Fitting a minibinder to a Katanobacteria amidase domain

An exposed strand edge offers backbone hydrogen bonds, while a neighboring helix mixes oily side chains with acidic ones. A binder must satisfy both surfaces without stripping water from polar groups and leaving them unpartnered. This is the problem a 65-residue minibinder faces on an N-acetylmuramoyl-L-alanine amidase domain-containing protein from Katanobacteria.

Target sequence: MPKTAYVNRVIVPDTIVIHTDDQSGKTPEKWFSTTTWNGLAGRDSGGRSVHFGVGLDGVGQFLTMYEGGVTQCRGAGRSLDSHSVQIEMGGRSYNDMLNGKATPAMVRSIEMITAQTVDLVLVLMETYDIPIENVIGHYEVEGSGKTDPGNTYFEQYFLPLLEENLDS

Starting binder: MDDKIEFEIFRDEKGRITKLRLRSPDGDELQTVMVPSDGDDRGPSLDEVLLFIRMFLRRLRRRRR

Here is the predicted structure of the unmutated complex.
């Protein structure tokens, strides 16, 4: 990770921000095939970063985790970046799992990536004592102009699954 | 979680751990890739390894046998 893509500061996160990778530039068949930021996050991020990426092939960790905090990223704007941990899910068009536009293969990919992301989020929530109301999509950040990870997907699939596993 | 979990470690040419792979006896697999920053030559901290292990254990519990 180039030093321009993060802040050399340890912060205590109280919020988790969920993204999808709008920048893959790949064909739909390849959107979910890697932890998308794995090779690019440190070199070609354009001065942005996240702590984790999640893809079909597993989890990428791009910024340091500490017992008491995390390295400050540059992901969702200066105010939020100073108190959040941020996760990027590989691929895009996650809302299409609910509107009938996704193929069965896309639905399966979204399901597998979501399950991994939920497990990661649960561990982060426990580690930093983050309540579920502080797990947000990038589209919820006021003034961001962003749509990821897809409000329908996040509200109707991601959060219900997270809640179900929190009660386990 | 007293069952045998297979644990594989992958390293780069500088000896830094770049990948961990966990597999359950039932064939569930999780891998994590650790991408060092330019100029950062640290290996993974214990907290980072434990996070990945805890993530995998939660997956096994969710499956419930």
């Amino acid at each position: 990770m180039p030093k321009t893509a993060y802040v050399n500061r340890v912060i205590v996160p109280d919020t988790i921000v969920i993204h999808t990778d709008d920048q893959s530039g790949k064909t739909p068949e390849k959107w979910f095939s890697t932890t998308t930021w794995n090779g690019l996050a440190g070199r070609d991020s354009g001065g942005r970063s996240v702590h984790f990426g999640v893809g079909l092939d597993g989890v990428g960790q791009f910024l340091t985790m500490y017992e008491g905090g995390v390295t400050q990223c540059r992901g969702a704007g200066r105010s939020l970046d100073s108190h959040s941990v941020q996760i990027e899910m590989g691929g895009r068009s996650y809302n299409d799992m609910l509107n009938g536009k996704a193929t069965p293969a896309m639905v399966r990919s979204i399901e597998m990536i979501t399950a991994q992301t939920v497990d990661l989020v649960l561990v982060l929530m426990e580690t930093y004592d983050i309540p579920i109301e502080n797990v947000i999509g990038h589209y919820e950040v006021e003034g961001s102009g962003k749509t990821d990870p897809g409000n329908t997907y996040f509200e109707q699939y991601f959060l219900p699954l997270l809640e179900e596993n929190l009660d386990s | 979680m007293d069952d045998k979990i297979e644990f594989e470690i992958f390293r780069d040419e500088k000896g830094r751990i770049t990948k961990l792979r966990l597999r359950s006896p039932d064939g569930d697999e999780l891998q994590t890739v650790m991408v060092p920053s330019d100029g950062d030559d640290r290996g993974p901290s214990l907290d980072e390894v434990l996070l990945f292990i805890r993530m995998f254990l939660r997956r096994l519990r969710r499956r419930r046998r």

All structures and binding effects here are model predictions, and experiments might show otherwise. Each variant is built on the best design so far and compared with it, and edits carry forward only where stated. Edited residues belong to the binder, and the partners they touch belong to the target.

The first variant changes threonine 32 to glutamine, glutamate 48 to lysine and arginine 59 to lysine. On the binder's third strand, Thr32 hydrogen-bonds to Val59. On its helix, Glu48 bonds to Gln61 and the Met65 backbone, while Arg59 grazes Gln116 and Asp119. Given these edits, the model expects diminished binding. No reliable pose emerges, though losing Glu48's hydrogen bonds is a plausible cause.

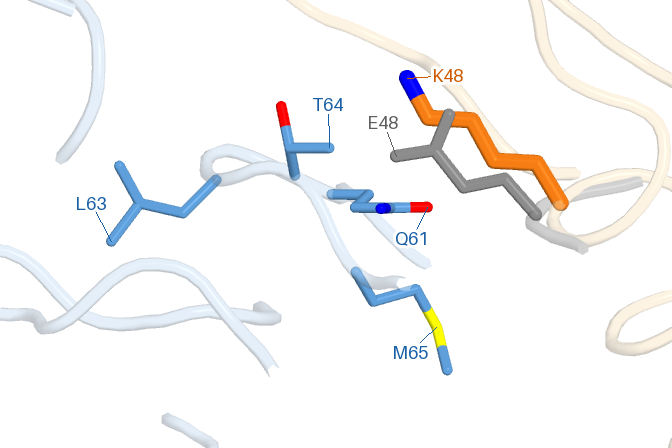
Glutamate 48 to lysine, with the old side chain gray, the new one orange, and target residues including Gln61 and Met65 blue. In every panel, a dashed line is a polar contact in that particular model; a bond that most other predictions lack is treated as absent in the text.

Next, the helix takes arginine 54 to glutamine, arginine 59 to methionine and arginine 62 to methionine. Arg59 is peripheral, but Arg54 forms a salt bridge with Glu126, as Arg62 does with Asp119. The modeling suggests much looser binding. Placement becomes uncertain, perhaps because both charge pairs are gone.

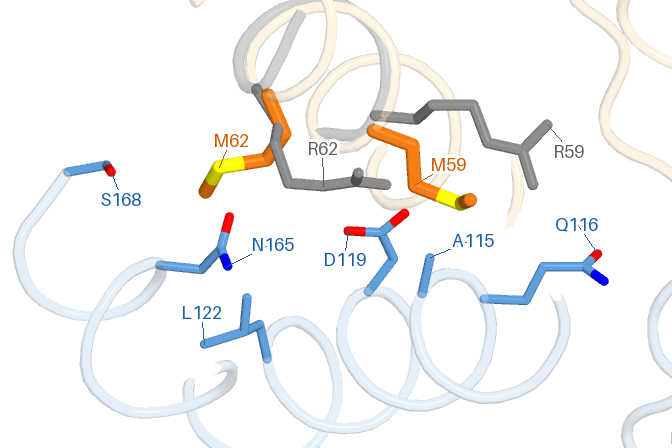
Arginines 59 and 62 to methionine, overlaid on the earlier pose near target Gln116 and Asp119.

Another helix variant combines glutamate 48 to tyrosine, arginine 58 to methionine and arginine 62 to tryptophan. The old residues touch Gln61 and Met65, Leu122, and Asp119, respectively. Set against the best design so far, its predicted binding is far inferior. There is no dependable pose to inspect, but bulky rings may be poor substitutes for charged anchors.

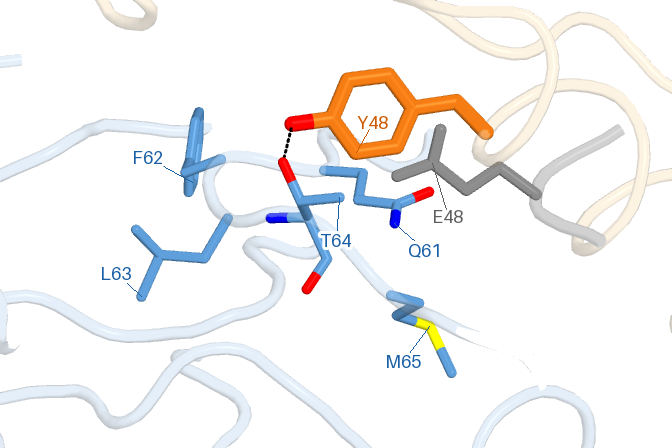
Glutamate 48 to tyrosine, near target Gln61 and Met65.

Proline 36 to glycine alters a loop residue that brushes Met1. The model expects essentially unaltered binding. Gly36 only skims Met1, Phe62 and Thr64, suggesting that this position contributes little.

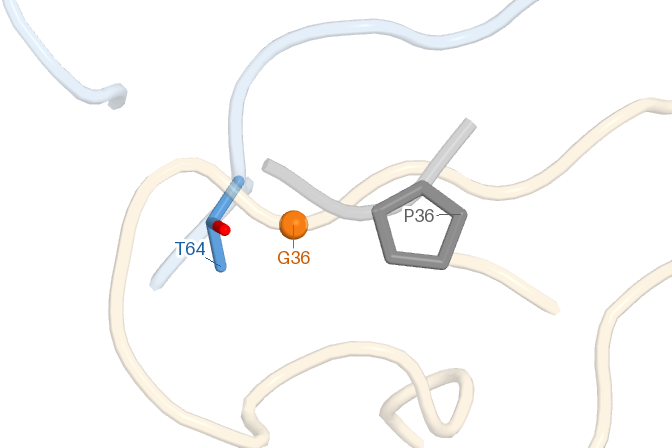
Proline 36 to glycine, near target Thr64.

In the same loop, aspartate 38 to alanine edits a residue whose backbone bonds to that of Met1. The modeled complex suggests no real change in binding. Ala38 grazes Met1 and Tyr6, and a new bond from binder Ser37 to Thr64 may offset the lost one.

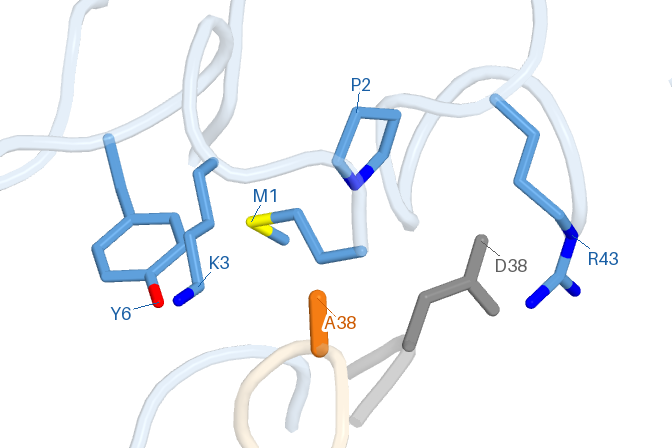
Aspartate 38 to alanine, near target Met1 and Tyr6.

Aspartate 40 to isoleucine, arginine 54 to methionine and arginine 58 to glutamate come together. Loop residue Asp40 hardly reaches Thr64, Arg54 engages Val123, Glu126 and Thr127, and Arg58 rests on Leu122. Predicted binding is far inferior. No pose is trustworthy, but removing positive charges and adding an acid beside the acidic target helix probably hurts.

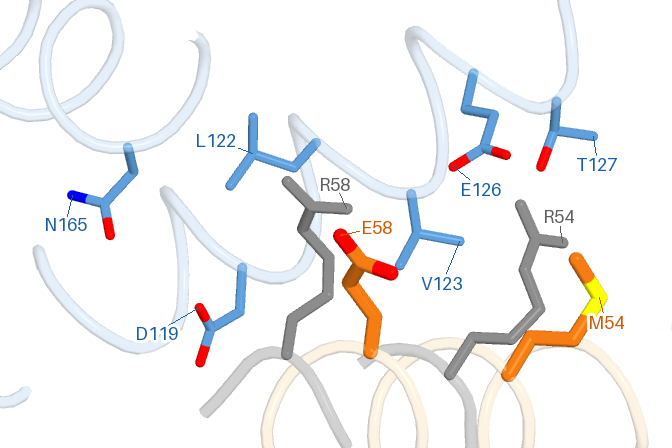
Arginine 58 to glutamate and arginine 54 to methionine, near target Asp119 and Glu126.

Glutamine 31 to glutamate changes a strand residue that hydrogen-bonds to the backbones of Asp57 and Val59. Given this edit, the model expects improved binding, and it is kept. Glu31 retains only the Val59 bond, while binder Phe52 meets target Phe52 and Gln61, and binder Arg65 bonds to Ser168. The local contacts do not explain the gain.

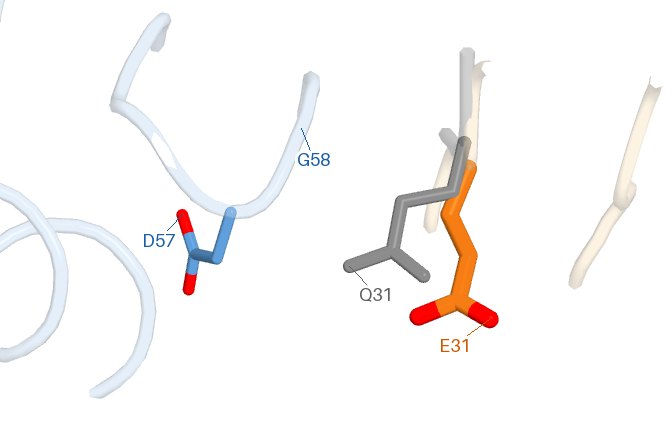
Glutamine 31 to glutamate, near target Asp57 and Gly58.

Threonine 32 to methionine, methionine 34 to tyrosine and serine 37 to glutamine follow. At this stage the two strand residues lightly touch Val59 and Gln61, respectively, and Ser37 bonds to Thr64. The modeled complex suggests tighter binding, so all three carry forward. Met32 lies against Val59 and Tyr34 against Gln61, though binder Phe52 loses its contacts. Gln37 reaches Tyr6 and Leu63 and hydrogen-bonds to Thr64 and Thr71. Its longer reach may help, but the credit cannot be divided.

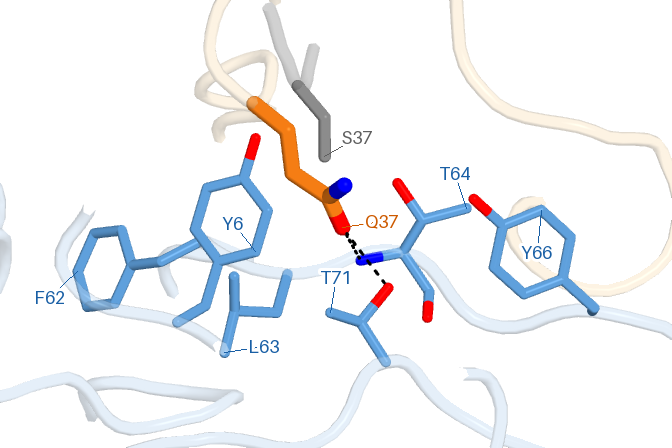
Serine 37 to glutamine, near target Tyr6, Leu63, Thr64 and Thr71.

Arginine 62 to threonine edits the helix residue paired with Asp119. Against the best design so far, computed binding is inferior. Thr62 merely brushes Asn165, which points to the lost salt bridge as the cost.

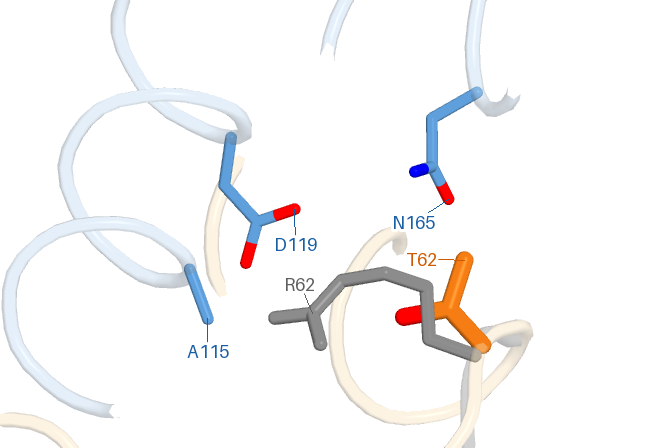
Arginine 62 to threonine, near target Asp119 and Asn165.

Valine 35 to asparagine changes a strand residue that pairs backbones with Gln61 and leans on Phe62. The model expects diminished binding. Both contacts persist, so the cause may be that a polar amide suits the aromatic neighbor, and the strand shape, less well than valine.

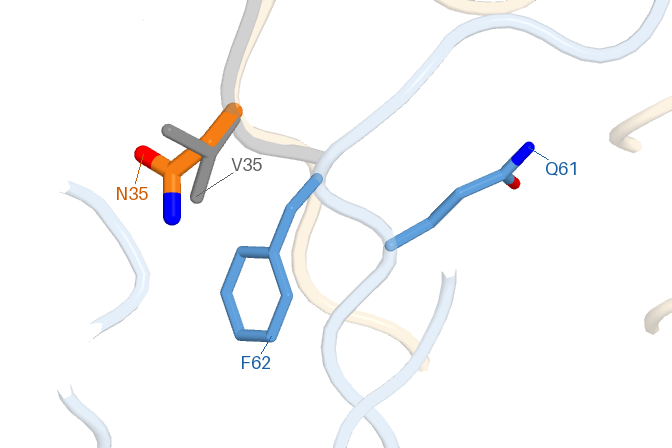
Valine 35 to asparagine, near target Gln61 and Phe62.

Aspartate 47 to arginine reverses a helix charge that sits just within reach of Glu67. The modeled complex suggests about the same binding, and the edit is set aside. Arg47 forms a salt bridge with Glu67, whose benefit may be canceled by the cost of displacing water.

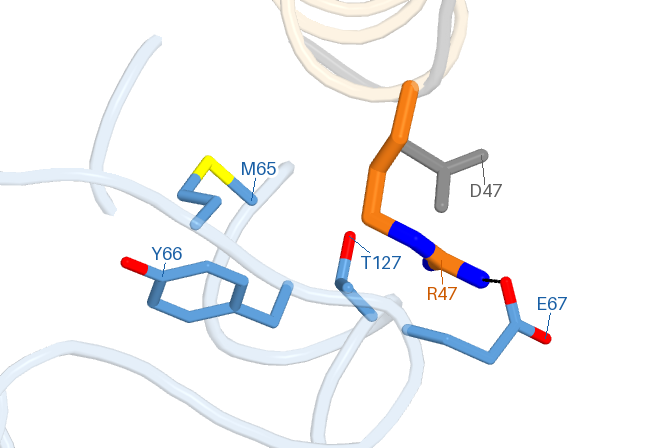
Aspartate 47 to arginine, near target Glu67.

The next variant joins aspartate 38 to tyrosine, leucine 51 to glutamate and arginine 61 to isoleucine. The Asp38 backbone now bonds to Tyr6. On the helix, Leu51 nestles among Met65, Leu120 and Val123, and Arg61 grazes Ser168. Predicted binding is far inferior. Tyr38 meets Met1 and Pro2, Ile61 has no stable partner, and Glu51 loses Leu120. A charge in that oily patch is the likeliest problem.

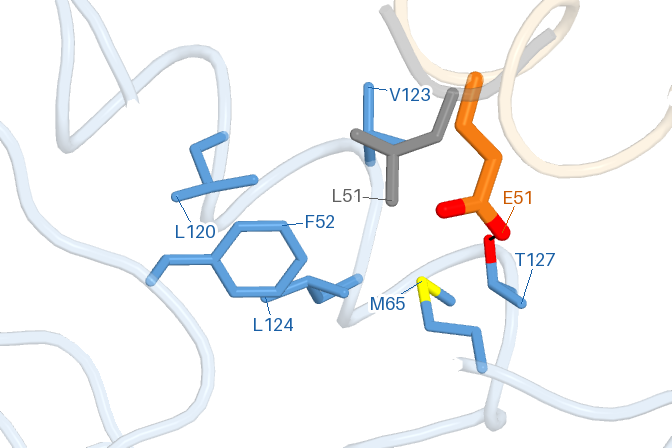
Leucine 51 to glutamate, near target Met65, Leu120 and Val123.

Methionine 32 to phenylalanine, tyrosine 34 to asparagine and arginine 54 to histidine replace residues touching Val59, Gln61 and the target helix, respectively. The model expects greatly diminished binding. Phe32 adds target Phe52 and Gln61, and Asn34 bonds to Gln61, but His54 keeps only Val123. Losing the links to Glu126 and Thr127 may outweigh those gains.

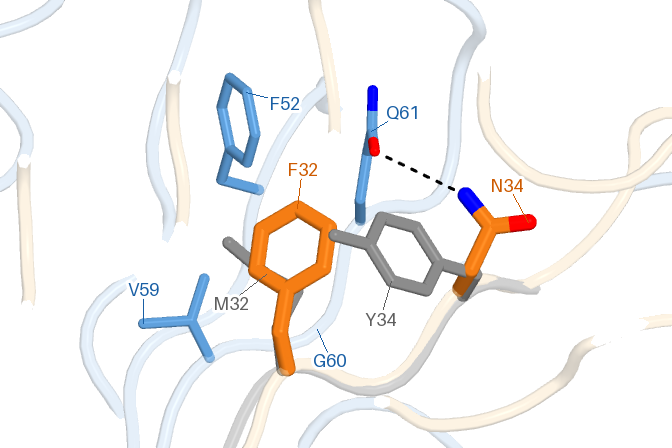
Methionine 32 to phenylalanine and tyrosine 34 to asparagine, near target Phe52, Val59 and Gln61.

Aspartate 47 to arginine returns alongside methionine 55 to leucine and arginine 58 to glutamine, all on the helix. Asp47 skims Glu67, Met55 touches Leu120, and Arg58 lies on Asp119 and Leu122 while pairing with Glu126. The modeled complex suggests tighter binding, and all three are kept. Arg47 touches Glu67, Leu55 covers Asp119 and Leu120, and Gln58 keeps the packing without the salt bridge. Binder Arg61 also gains a bond to Ser168. Since Arg47 alone makes little difference, a better fit at 55 or 58, or the combination, is probably responsible.

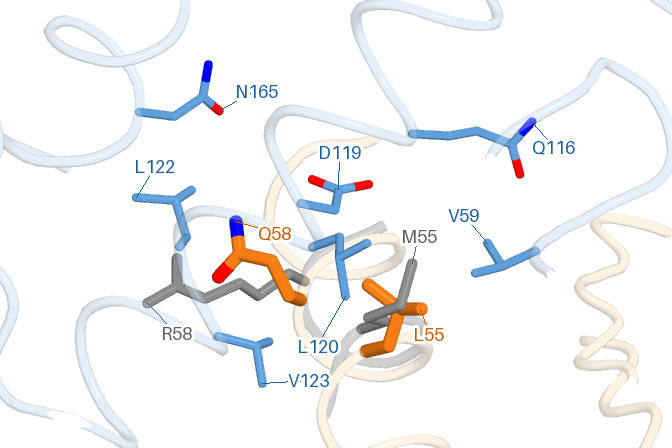
Arginine 58 to glutamine and methionine 55 to leucine, near target Asp119, Leu120 and Leu122.

Aspartate 38 to proline revisits the loop residue whose backbone bonds to Tyr6. Compared with the best design so far, predicted binding is inferior. Pro38 rests on Met1, and both the Tyr6 bond and binder Arg61's bond to Ser168 disappear. Proline's ring may constrain the loop unfavorably.

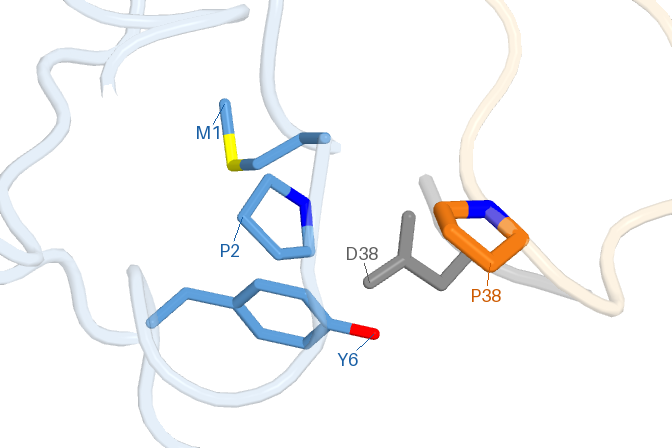
Aspartate 38 to proline, near target Met1, Pro2 and Tyr6.

Arginine 16 to histidine, methionine 32 to phenylalanine and arginine 47 to aspartate form another variant. Loop residue Arg16 has no lasting target contact, Met32 covers Val59 and Gly60, and Arg47 touches Glu67. The model expects diminished binding. His16 remains unengaged, Phe32 trades Gly60 for target Phe52 and Gln61, and Asp47 only grazes Tyr66 and Glu67. Ring bulk or charge repulsion could contribute.

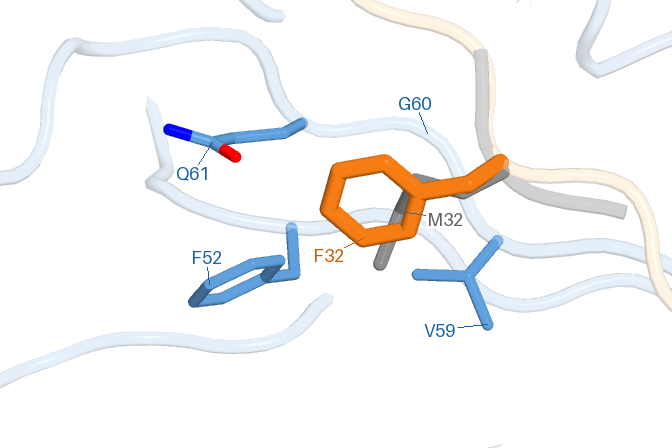
Methionine 32 to phenylalanine, near target Phe52, Val59, Gly60 and Gln61.

Glutamate 48 to phenylalanine replaces the helix residue bonded to Gln61 and the Met65 backbone. The modeled complex suggests much looser binding. Phe48 touches Gln61 but makes neither hydrogen bond. As the lysine and tyrosine variants also hint, the carboxylate appears to be an anchor.

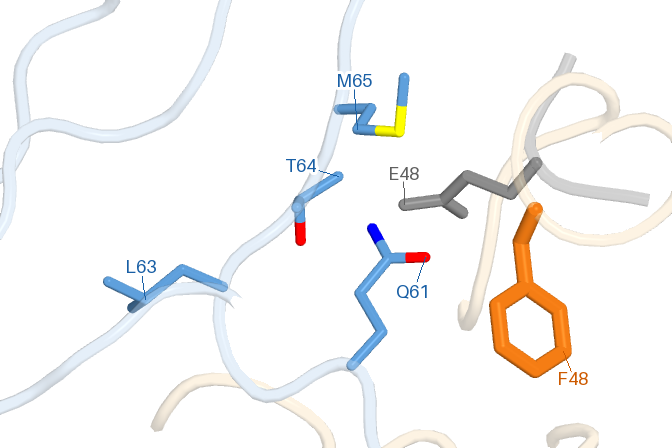
Glutamate 48 to phenylalanine, near target Gln61 and Met65.

Glutamine 37 to glutamate, serine 45 to glutamate and glutamine 58 to arginine arrive together. Gln37 bonds to Thr64 and Thr71, loop residue Ser45 brushes Met65, and Gln58 lies on Asp119 and Leu122. Computed binding is far inferior. Glu37 keeps the hydrogen bonds with less packing, Glu45 finds no steady partner, and Arg58 touches the same pair. The added acids may resist leaving water, but the contacts do not explain so large a loss.

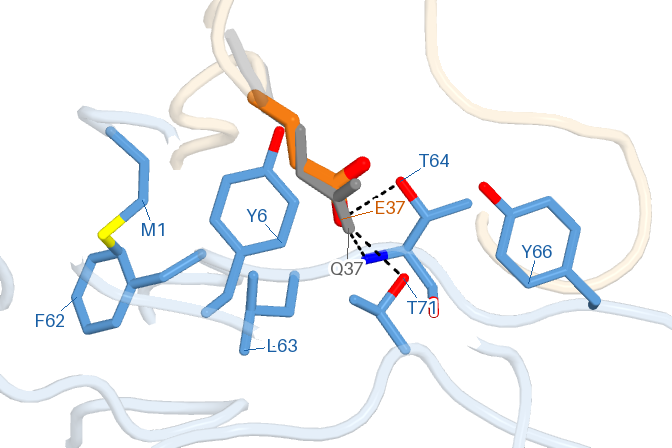
Glutamine 37 to glutamate, near target Tyr6, Thr64 and Thr71.

The overall best design carries Glu31, Met32, Tyr34, Gln37, Arg47, Leu55 and Gln58. Its interface is modeled with confidence, and it is predicted to bind far better than the start.

Final binder: MDDKIEFEIFRDEKGRITKLRLRSPDGDELEMVYVPQDGDDRGPSLREVLLFIRLFLQRLRRRRR

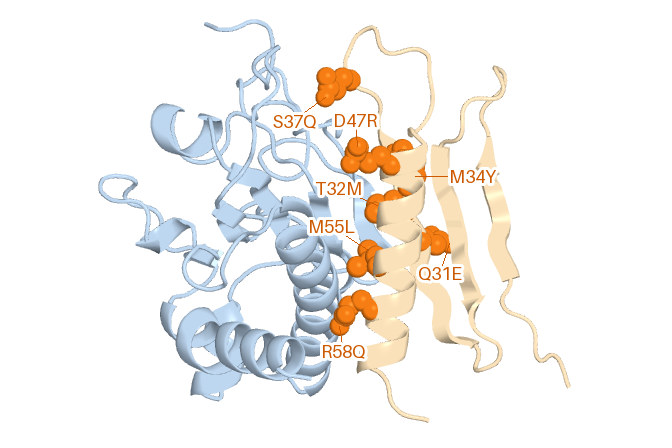
The final complex, with the target pale blue, the binder pale orange and side chains that differ from the start as orange spheres.

The predictions favor a binder whose residues 31 to 35 pair backbones with target Val59 and Gln61, with glutamate at 31 and nonpolar valine at 35. Binder Met32, Tyr34 and Gln37 are favored as a set, combining packing with hydrogen bonds to target Thr64 and Thr71. On the binder helix, the strongest single-edit evidence supports a carboxylate at 48 and arginine at 62. Grouped edits also support leucines at 51 and 55 against the oily patch, arginine at 54 facing target Glu126, and neutral glutamine at 58.

The predictions disfavor an aromatic ring at 48, asparagine at 35 and proline at 38, and, less certainly, a charge at 51, phenylalanine at 32 or added acids at 37 and 45. They favor keeping the polar anchors intact, since extra contacts elsewhere do not reliably make up for their loss.